Designing a minibinder against dynein regulation protein LC7

The target is dynein regulation protein LC7 from Actinomycetes.

Target sequence: MREAVLAELRKLRGEVVGVTDAAVASVDGMLVAADTDEVRPDVLAALAAAALGLGRSTGEEVGMGELREVVTRCQRGHIVVYAVRKKGLLVVLGDEGLDLGNLHLQSRPAVDRLGEILENG

Starting binder sequence: MRDDESDDEFRDALVEFRDEVKRIIRNGGSEEDFDELKNRFIDRLPNISRLSRDTLRLILDHQLDVILDELR

Here is the predicted structure of the unmutated complex.
């Protein structure tokens, strides 16, 4: 399972210009696998899980259905946390040049494949 | 790399926190018990993680929420 998740992360990073780091975690913040350079992956996983949880609670409160992703736009880049089924997440870090539209397009099949991997593992 | 070693200690601390939360719930503890637990970890974790107290509170609050939701 961990090796298959890591392969998906490396594939996404290679397919999407501007992605600098990526990780998969469970929604309780425990890291599954990471392809990261300068970030602390267990800290990133814990923070990404908290962000996803808040997004889910907000969407439920206002009646907007299931959360798809949380996007954090910063001065020097982007942080995107995707829900992966009910119990997983994918967090992607990108630089200023990251095209969010392209990221969402390429991430959709990656999230589906990650969901399959996490359920069968 | 030094960050990898600090990250392992952070992960272990989160596992410990989650285990302590479950112990408090099993023993019929109060909201004060959860607050005291969070404060102990918030005092300890900045030295290990190099994260701010505000950031740690966000993380620990989420950990507690997940556990409480699982036990409903």
């Amino acid at each position: 399972m961990r090796e298959a998740v890591l392969a998906e992360l490396r594939k996404l990073r290679g397919e999407v210009v501007g992605v600098t780091d990526a990780a998969v975690a469970s929604v309780d913040g425990m890291l599954v696998a990471a392809d990261t350079d300068e970030v602390r992956p267990d800290v990133l996983a814990a923070l990404a899980a908290a962000a996803l949880g808040l997004g889910r609670s907000t969407g439920e409160e206002v009646g907007m259905g299931e959360l798809r992703e949380v996007v954090t736009r910063c001065q020097r880049g982007h942080i995107v946390v995707y829900a992966v089924r009910k119990k997983g997440l994918l967090v992607v870090l990108g630089d200023e040049g990251l095209d969010l539209g392209n990221l969402h397009l390429q991430s959709r099949p990656a999230v589906d494949r990650l969901g399959e991997i996490l359920e069968n593992g | 790399m030094r960050d990898d070693e600090s990250d392992d200690e952070f992960r272990d601390a989160l596992v410990e926190f989650r285990d302590e939360v479950k112990r408090i719930i099993r023993n019929g503890g109060s909201e004060e018990d959860f607050d005291e637990l969070k404060n102990r970890f918030i005092d300890r974790l900045p030295n290990i993680s190099r994260l701010s107290r505000d950031t740690l509170r966000l993380i620990l609050d989420h950990q507690l929420d997940v556990i409480l939701d699982e036990l409903r």

Every structure and outcome here is predicted by a model, and none has been tested in the laboratory.

Trial 1. R50G, in a binder loop, and T55S, in helix 3, together leave the score about level. The starting design has no reliably predicted placement on the target. In the variant, G50 only grazes target R40 and S55 grazes target L47, so the smaller residues offer little grip. The starting design remains the incumbent, the best design so far.

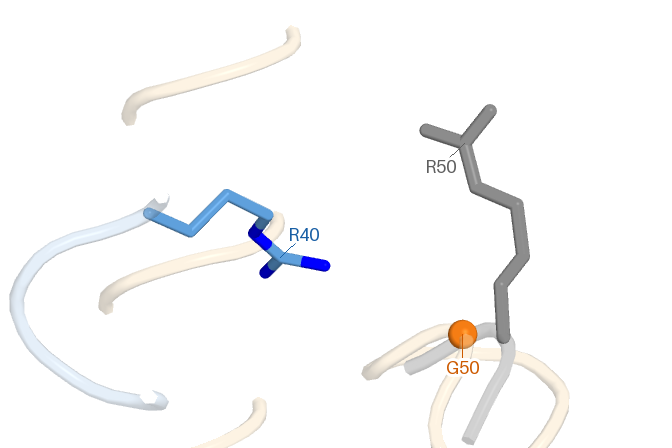
R50G near target R40, with the old side chain in gray, the new one in orange and target residues in blue. Only one of the repeated predictions is pictured each time, with dashes for its possible hydrogen bonds; only those that persist from model to model count as bonds in the text.

Trial 2. L51F, in the same loop, is inferior by the score and is dropped. It exchanges a branched aliphatic side chain for a larger aromatic one, but neither version docks with confidence, so contacts cannot explain the loss.

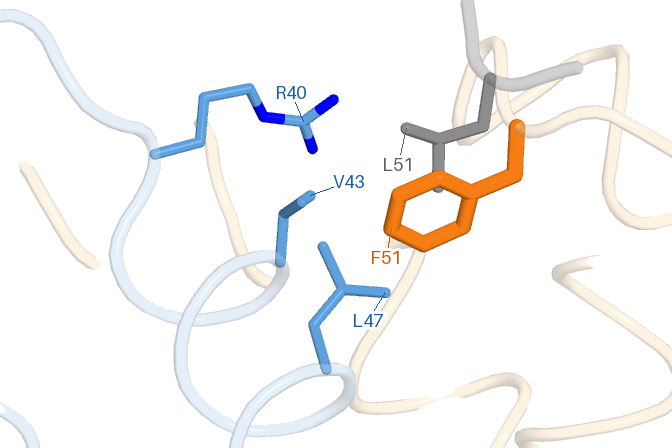
L51F with target R40, V43 and L47.

Trial 3. R18Y, in helix 1, is computed to be neutral and is not kept. Replacing a positive charge with an aromatic ring leaves the binder's placement uncertain, so this says little about what the position needs at an interface.

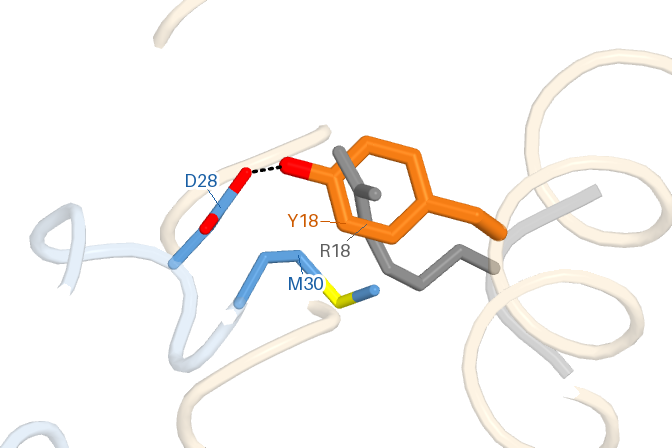
R18Y with target D28 and M30.

Trial 4. With F10L, also in helix 1, the score hardly moves. The position stays hydrophobic while losing its ring, and there is still no dependable model of the complex. The incumbent keeps F10.

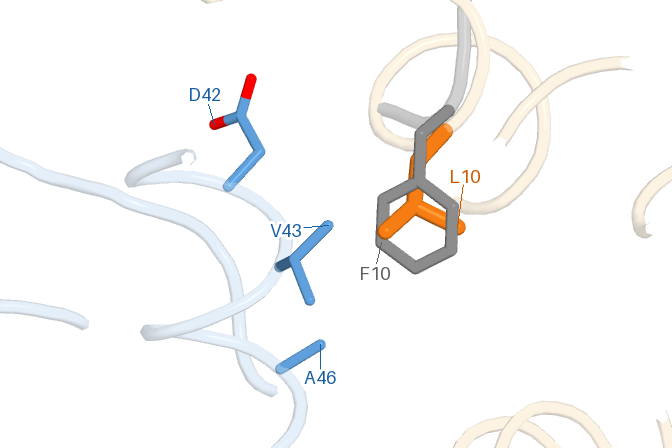
F10L with target D42, V43 and A46.

Trial 5. H62N, in helix 3, is far superior by the score. Where the histidine design had no convincing placement, N62 hydrogen-bonds to the backbone of target V27 and rests against target A50. A compact amide plausibly fits beside that alanine and reaches the backbone more easily than a histidine ring. This design becomes the incumbent.

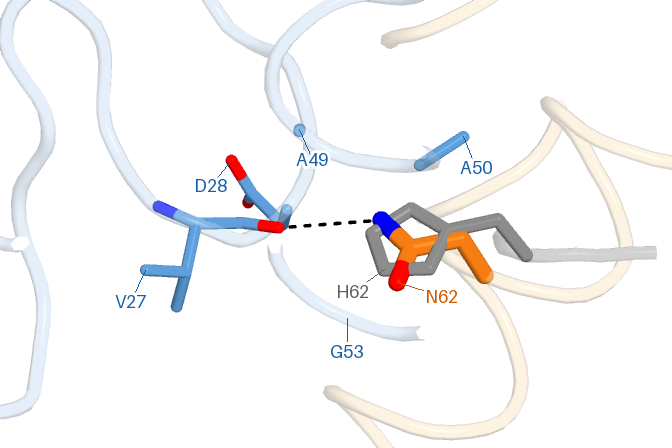
H62N with target V27, D28, A49, A50 and G53.

Trial 6. D3K, at the start of helix 1, makes no real difference to the score. D3 has no persistent contact in this incumbent, and K3 only brushes target E38 and R40. Reversing a charge probably matters little with so little engagement, and D3 stays.

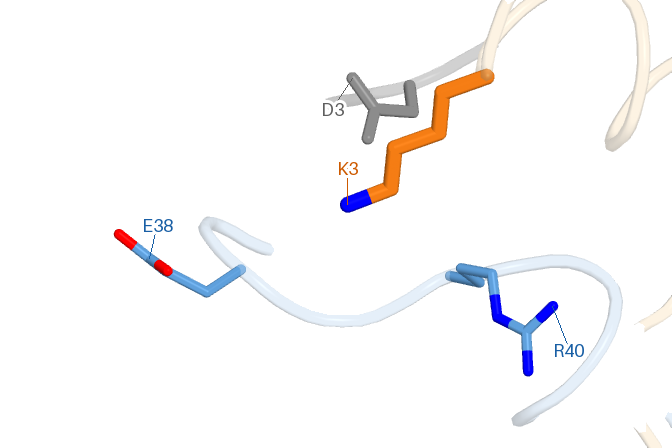
D3K with target E38 and R40.

Trial 7. R11H, in helix 1, is computed to be unfavorable. R11 lies against target M30 and D42, forms a salt bridge with that aspartate and hydrogen-bonds to the backbone of target L31. H11 retains only the methionine contact, and binder D7 also loses its packing against target D42. Histidine, shorter and mostly uncharged, seems unable to replace arginine's reach and charge. R11 is retained.

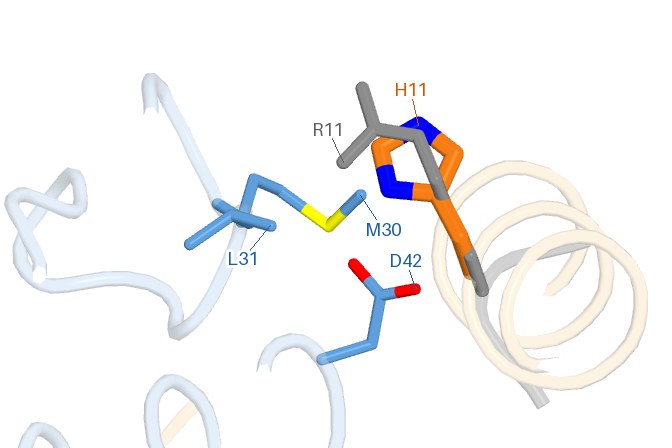
R11H with target M30, L31 and D42.

Trial 8. M1N, at the binder's N-terminus, scores about the same as the incumbent and is set aside. Neither residue makes lasting contact with the target. Binder D7 stops packing against target D42 and binder D8 is no longer close to that like charge, with no evident net effect.

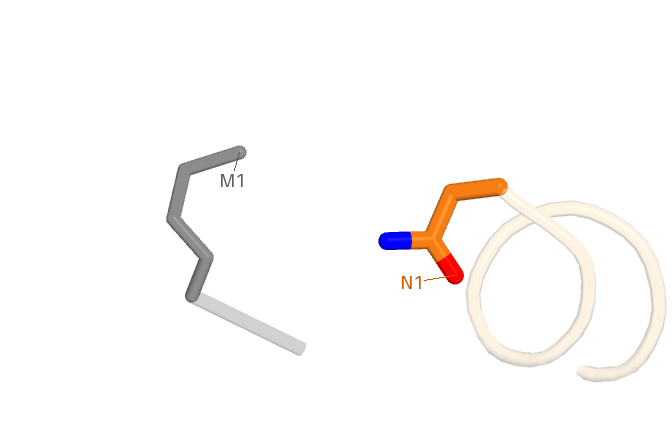
M1N, with the old binder overlaid on the new pose and no target residue close enough to draw.

Trial 9. The loop mutation L51Q is far inferior by the score. L51 makes a hydrophobic contact with target V43, whereas the glutamine variant cannot be placed with confidence. A polar amide is a poor partner for valine. Since phenylalanine also lost ground in the starting design, leucine's shape may matter along with its hydrophobicity. L51 stays.

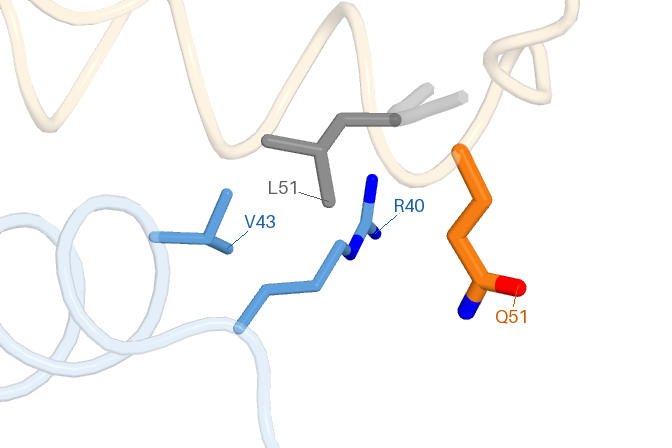
L51Q with target R40 and V43, the variant overlaid on the earlier design's pose.

Trial 10. D7S in helix 1 and Q63R in helix 3 are computed to be unfavorable as a pair. D7 sits against target R40 and D42, despite sharing the latter's charge, while S7 makes just a hydrogen bond to target D42. Q63 touches target D28; R63 adds a salt bridge and a backbone hydrogen bond to it and reaches target M30. Meanwhile, binder R18 loses its own salt bridge to target D28, perhaps through competition between the arginines. The trial cannot apportion the loss, and neither mutation is kept.

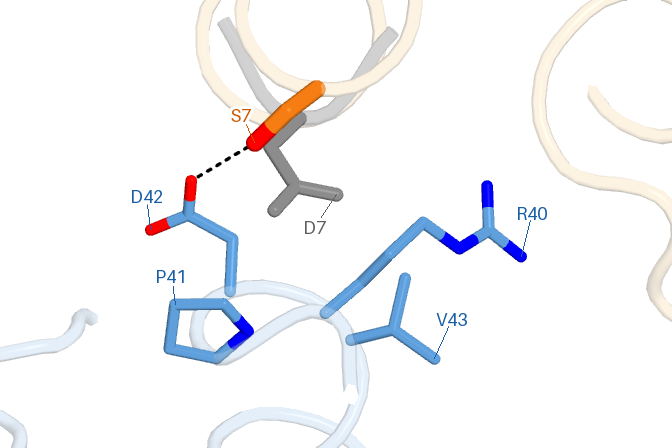
D7S with target R40, P41, D42 and V43.

Trial 11. By the score, T55W in helix 3 is far inferior and is discarded. Both side chains only skim target L47, and binder D7 even gains a hydrogen bond to the backbone of target D42, so the contacts do not explain the drop. Bulk is a possible cause, since the variant with a small serine here scored level in trial 1.

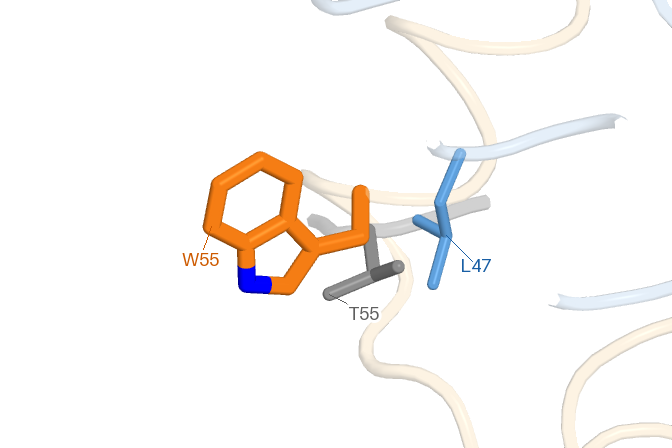
T55W with target L47.

Trial 12. R18K in helix 1, combined with I48V in helix 2, is superior by the score. K18 preserves the arginine's salt bridge to target D28 and also lies along target D28 and M30. Neither residue at position 48 contacts the target steadily. Elsewhere, binder Q63 gains a hydrogen bond to the backbone of target D28, and binder D7 loses packing against target D42. Lysine's flexible chain may suit this spot, but an indirect effect of V48 cannot be excluded. Both mutations enter the incumbent.

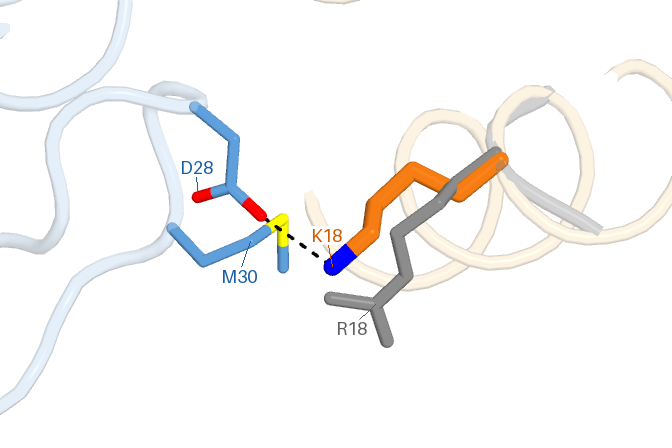
R18K with target D28 and M30.

Trial 13. Q63A, in helix 3, is computed to be strongly favorable. Q63 presses against target D28 and hydrogen-bonds to its backbone, whereas A63 hardly reaches it. The gains appear in helix 1: binder D3 packs against target R40, binder S6 hydrogen-bonds to that arginine, and binder D7 meets target P41, although binder R11 loses its bond to the backbone of target L31. Removing a long side chain may let the whole binder settle better, which would also fit the decline in the variant carrying R63. A63 is carried forward.

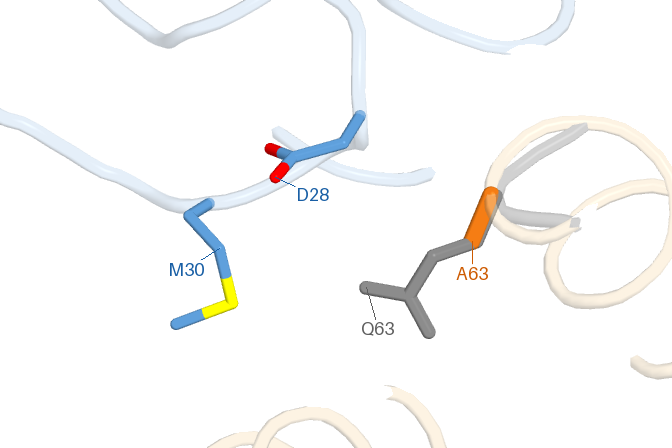
Q63A with target D28 and M30.

Trial 14. D3K, applied to the new incumbent, is inferior by the score and is not adopted. D3 now rests on target R40, while K3 has no stable contact. Binder S6 loses its bond to target R40, and binder D7 loses its contacts with target P41 and the backbone of target D42, though binder R11 gains packing on target M30. A positive charge near the arginine probably becomes costly once this end of the helix is engaged, as it was not in trial 6.

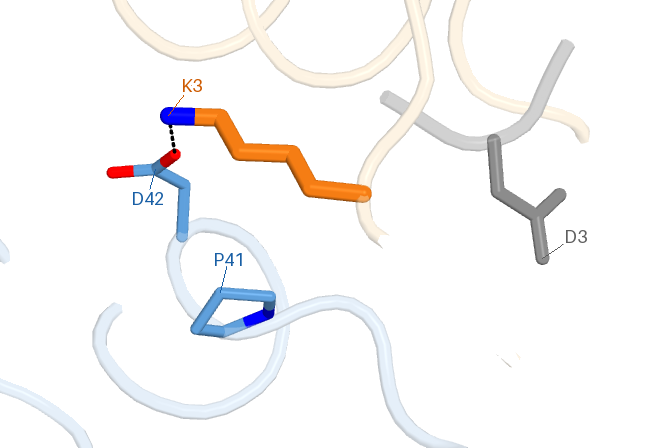
D3K with target P41 and D42, the old binder overlaid on the new pose.

Trial 15. Together, R11H in helix 1 and V66A in helix 3 are computed to be strongly unfavorable. H11 still touches target D42, but a hydrogen bond replaces the salt bridge. A66 meets target V27 and D28 as valine does, with less hydrophobic surface to offer. Binder D7 also loses its bond to the backbone of target V43. R11H was harmful alone in an earlier incumbent, but the share due to V66A is unknown. Both are dropped.

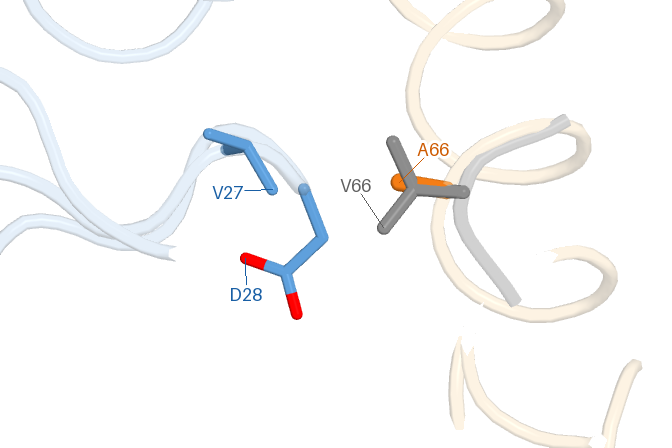
V66A with target V27 and D28.

Trial 16. D7S on its own is far inferior by the score. In this incumbent, D7 nestles against target R40, P41 and D42 and hydrogen-bonds to the backbone of target D42 and V43. S7 offers only a hydrogen bond to target D42, and binder D3 loses its contact with target R40. A carboxylate is well suited to accepting bonds from backbone NH groups at the start of a helix, as here, which apparently outweighs repulsion from target D42. D7 stays.

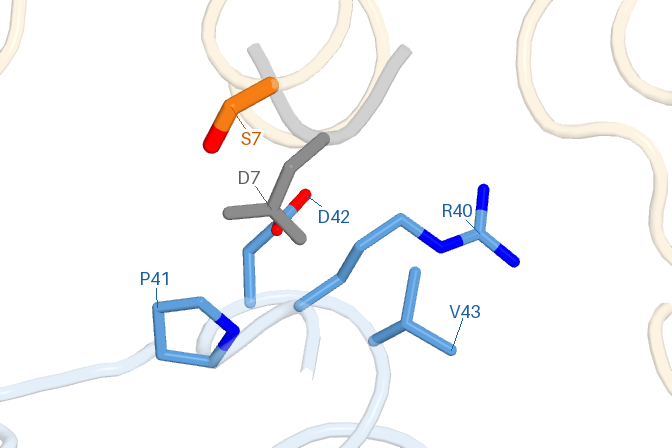
D7S with target R40, P41, D42 and V43.

Trial 17. Combining D7S and R11H in helix 1 is computed to be highly unfavorable. S7 merely lies against target D42, without the aspartate's backbone bonds, and H11 touches target M30 instead of forming a salt bridge with target D42. Binder D3 and S6 both let go of target R40. D7S alone already causes a large loss, and histidine does not rescue it. The incumbent stands.

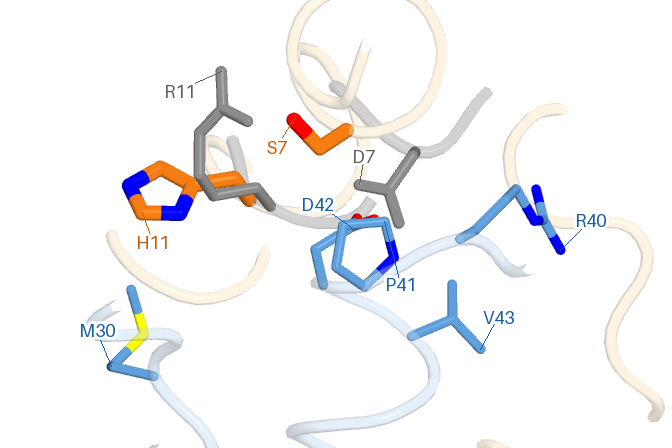
D7S and R11H with target M30, R40, P41, D42 and V43.

Trial 18. V15L, in helix 1, proves inferior by the score, so V15 is kept. Both residues pack against target M30, and the contacts show no clear cause. The longer leucine may simply fit less comfortably beside the methionine.

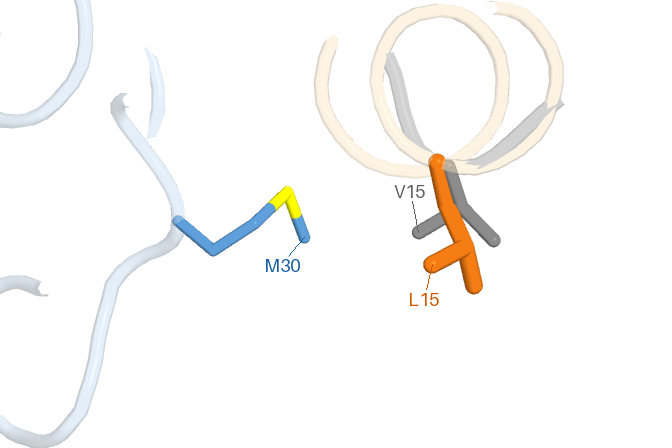
V15L with target M30.

Trial 19. D7S in helix 1 with S49T in helix 2 is far inferior by the score. S7 gives up the aspartate's backbone bonds and only brushes target R40 and D42, while binder R11 loses its salt bridge to target D42. T49 preserves the serine's backbone hydrogen bond to target R40, and binder T55 gains packing against target L47. D7S could account for the loss by itself, leaving the effect of S49T unresolved. Neither is adopted.

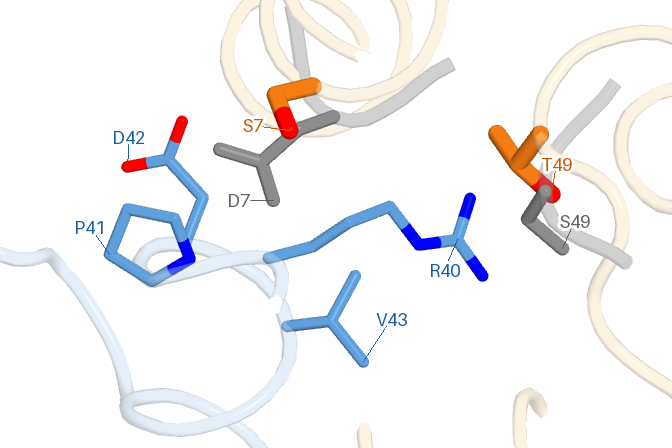
D7S and S49T with target R40, P41, D42 and V43.

The best design overall is the incumbent from trial 13, carrying R18K, I48V, H62N and Q63A. It is far superior to the start by the score, and its interface is predicted with confidence.

Final binder sequence: MRDDESDDEFRDALVEFKDEVKRIIRNGGSEEDFDELKNRFIDRLPNVSRLSRDTLRLILDNALDVILDELR

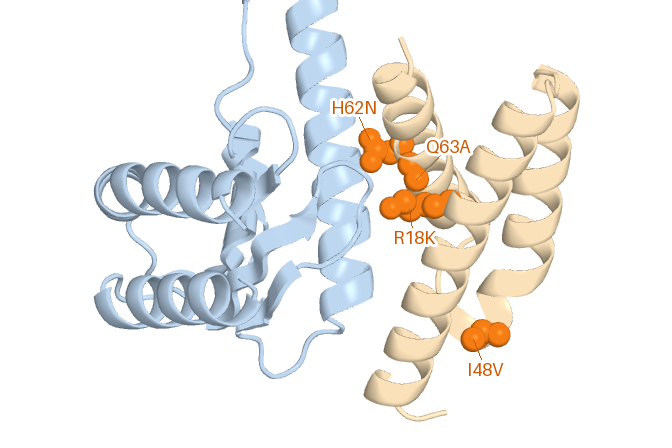
The final complex, with the target in pale blue, the binder in pale orange and side chains that differ from the start as orange spheres.

Around target R40 to V43, the predictions favor an aspartate at binder position 7 to bond with the backbone, an arginine at 11 to pair with target D42, and a leucine at 51 against target V43. Binder D3, S6 and the backbone of S49 engage target R40. Binder F10 and I59 add hydrophobic contact, F10 with target V43 and A46 and I59 with target A46 and L47, although the trials do not establish that either is the best choice.

Around target V27 to M30, the predictions favor a small amide at binder position 62 to bond with the backbone of target V27, and a small side chain at 63. A positive residue at 18, lysine in the best design, pairs with target D28. Binder L14 and V15 cover target M30, and binder V66 rests on target V27 and D28.

The predictions disfavor serine at binder position 7, histidine at 11 or 62, glutamine or phenylalanine at 51, extra bulk at 15 or 55, and lysine at 3 once that position meets target R40. They favor the fit of the whole interface over any single contact: D7 is preferred despite a nearby like charge, and A63 despite giving up a hydrogen bond.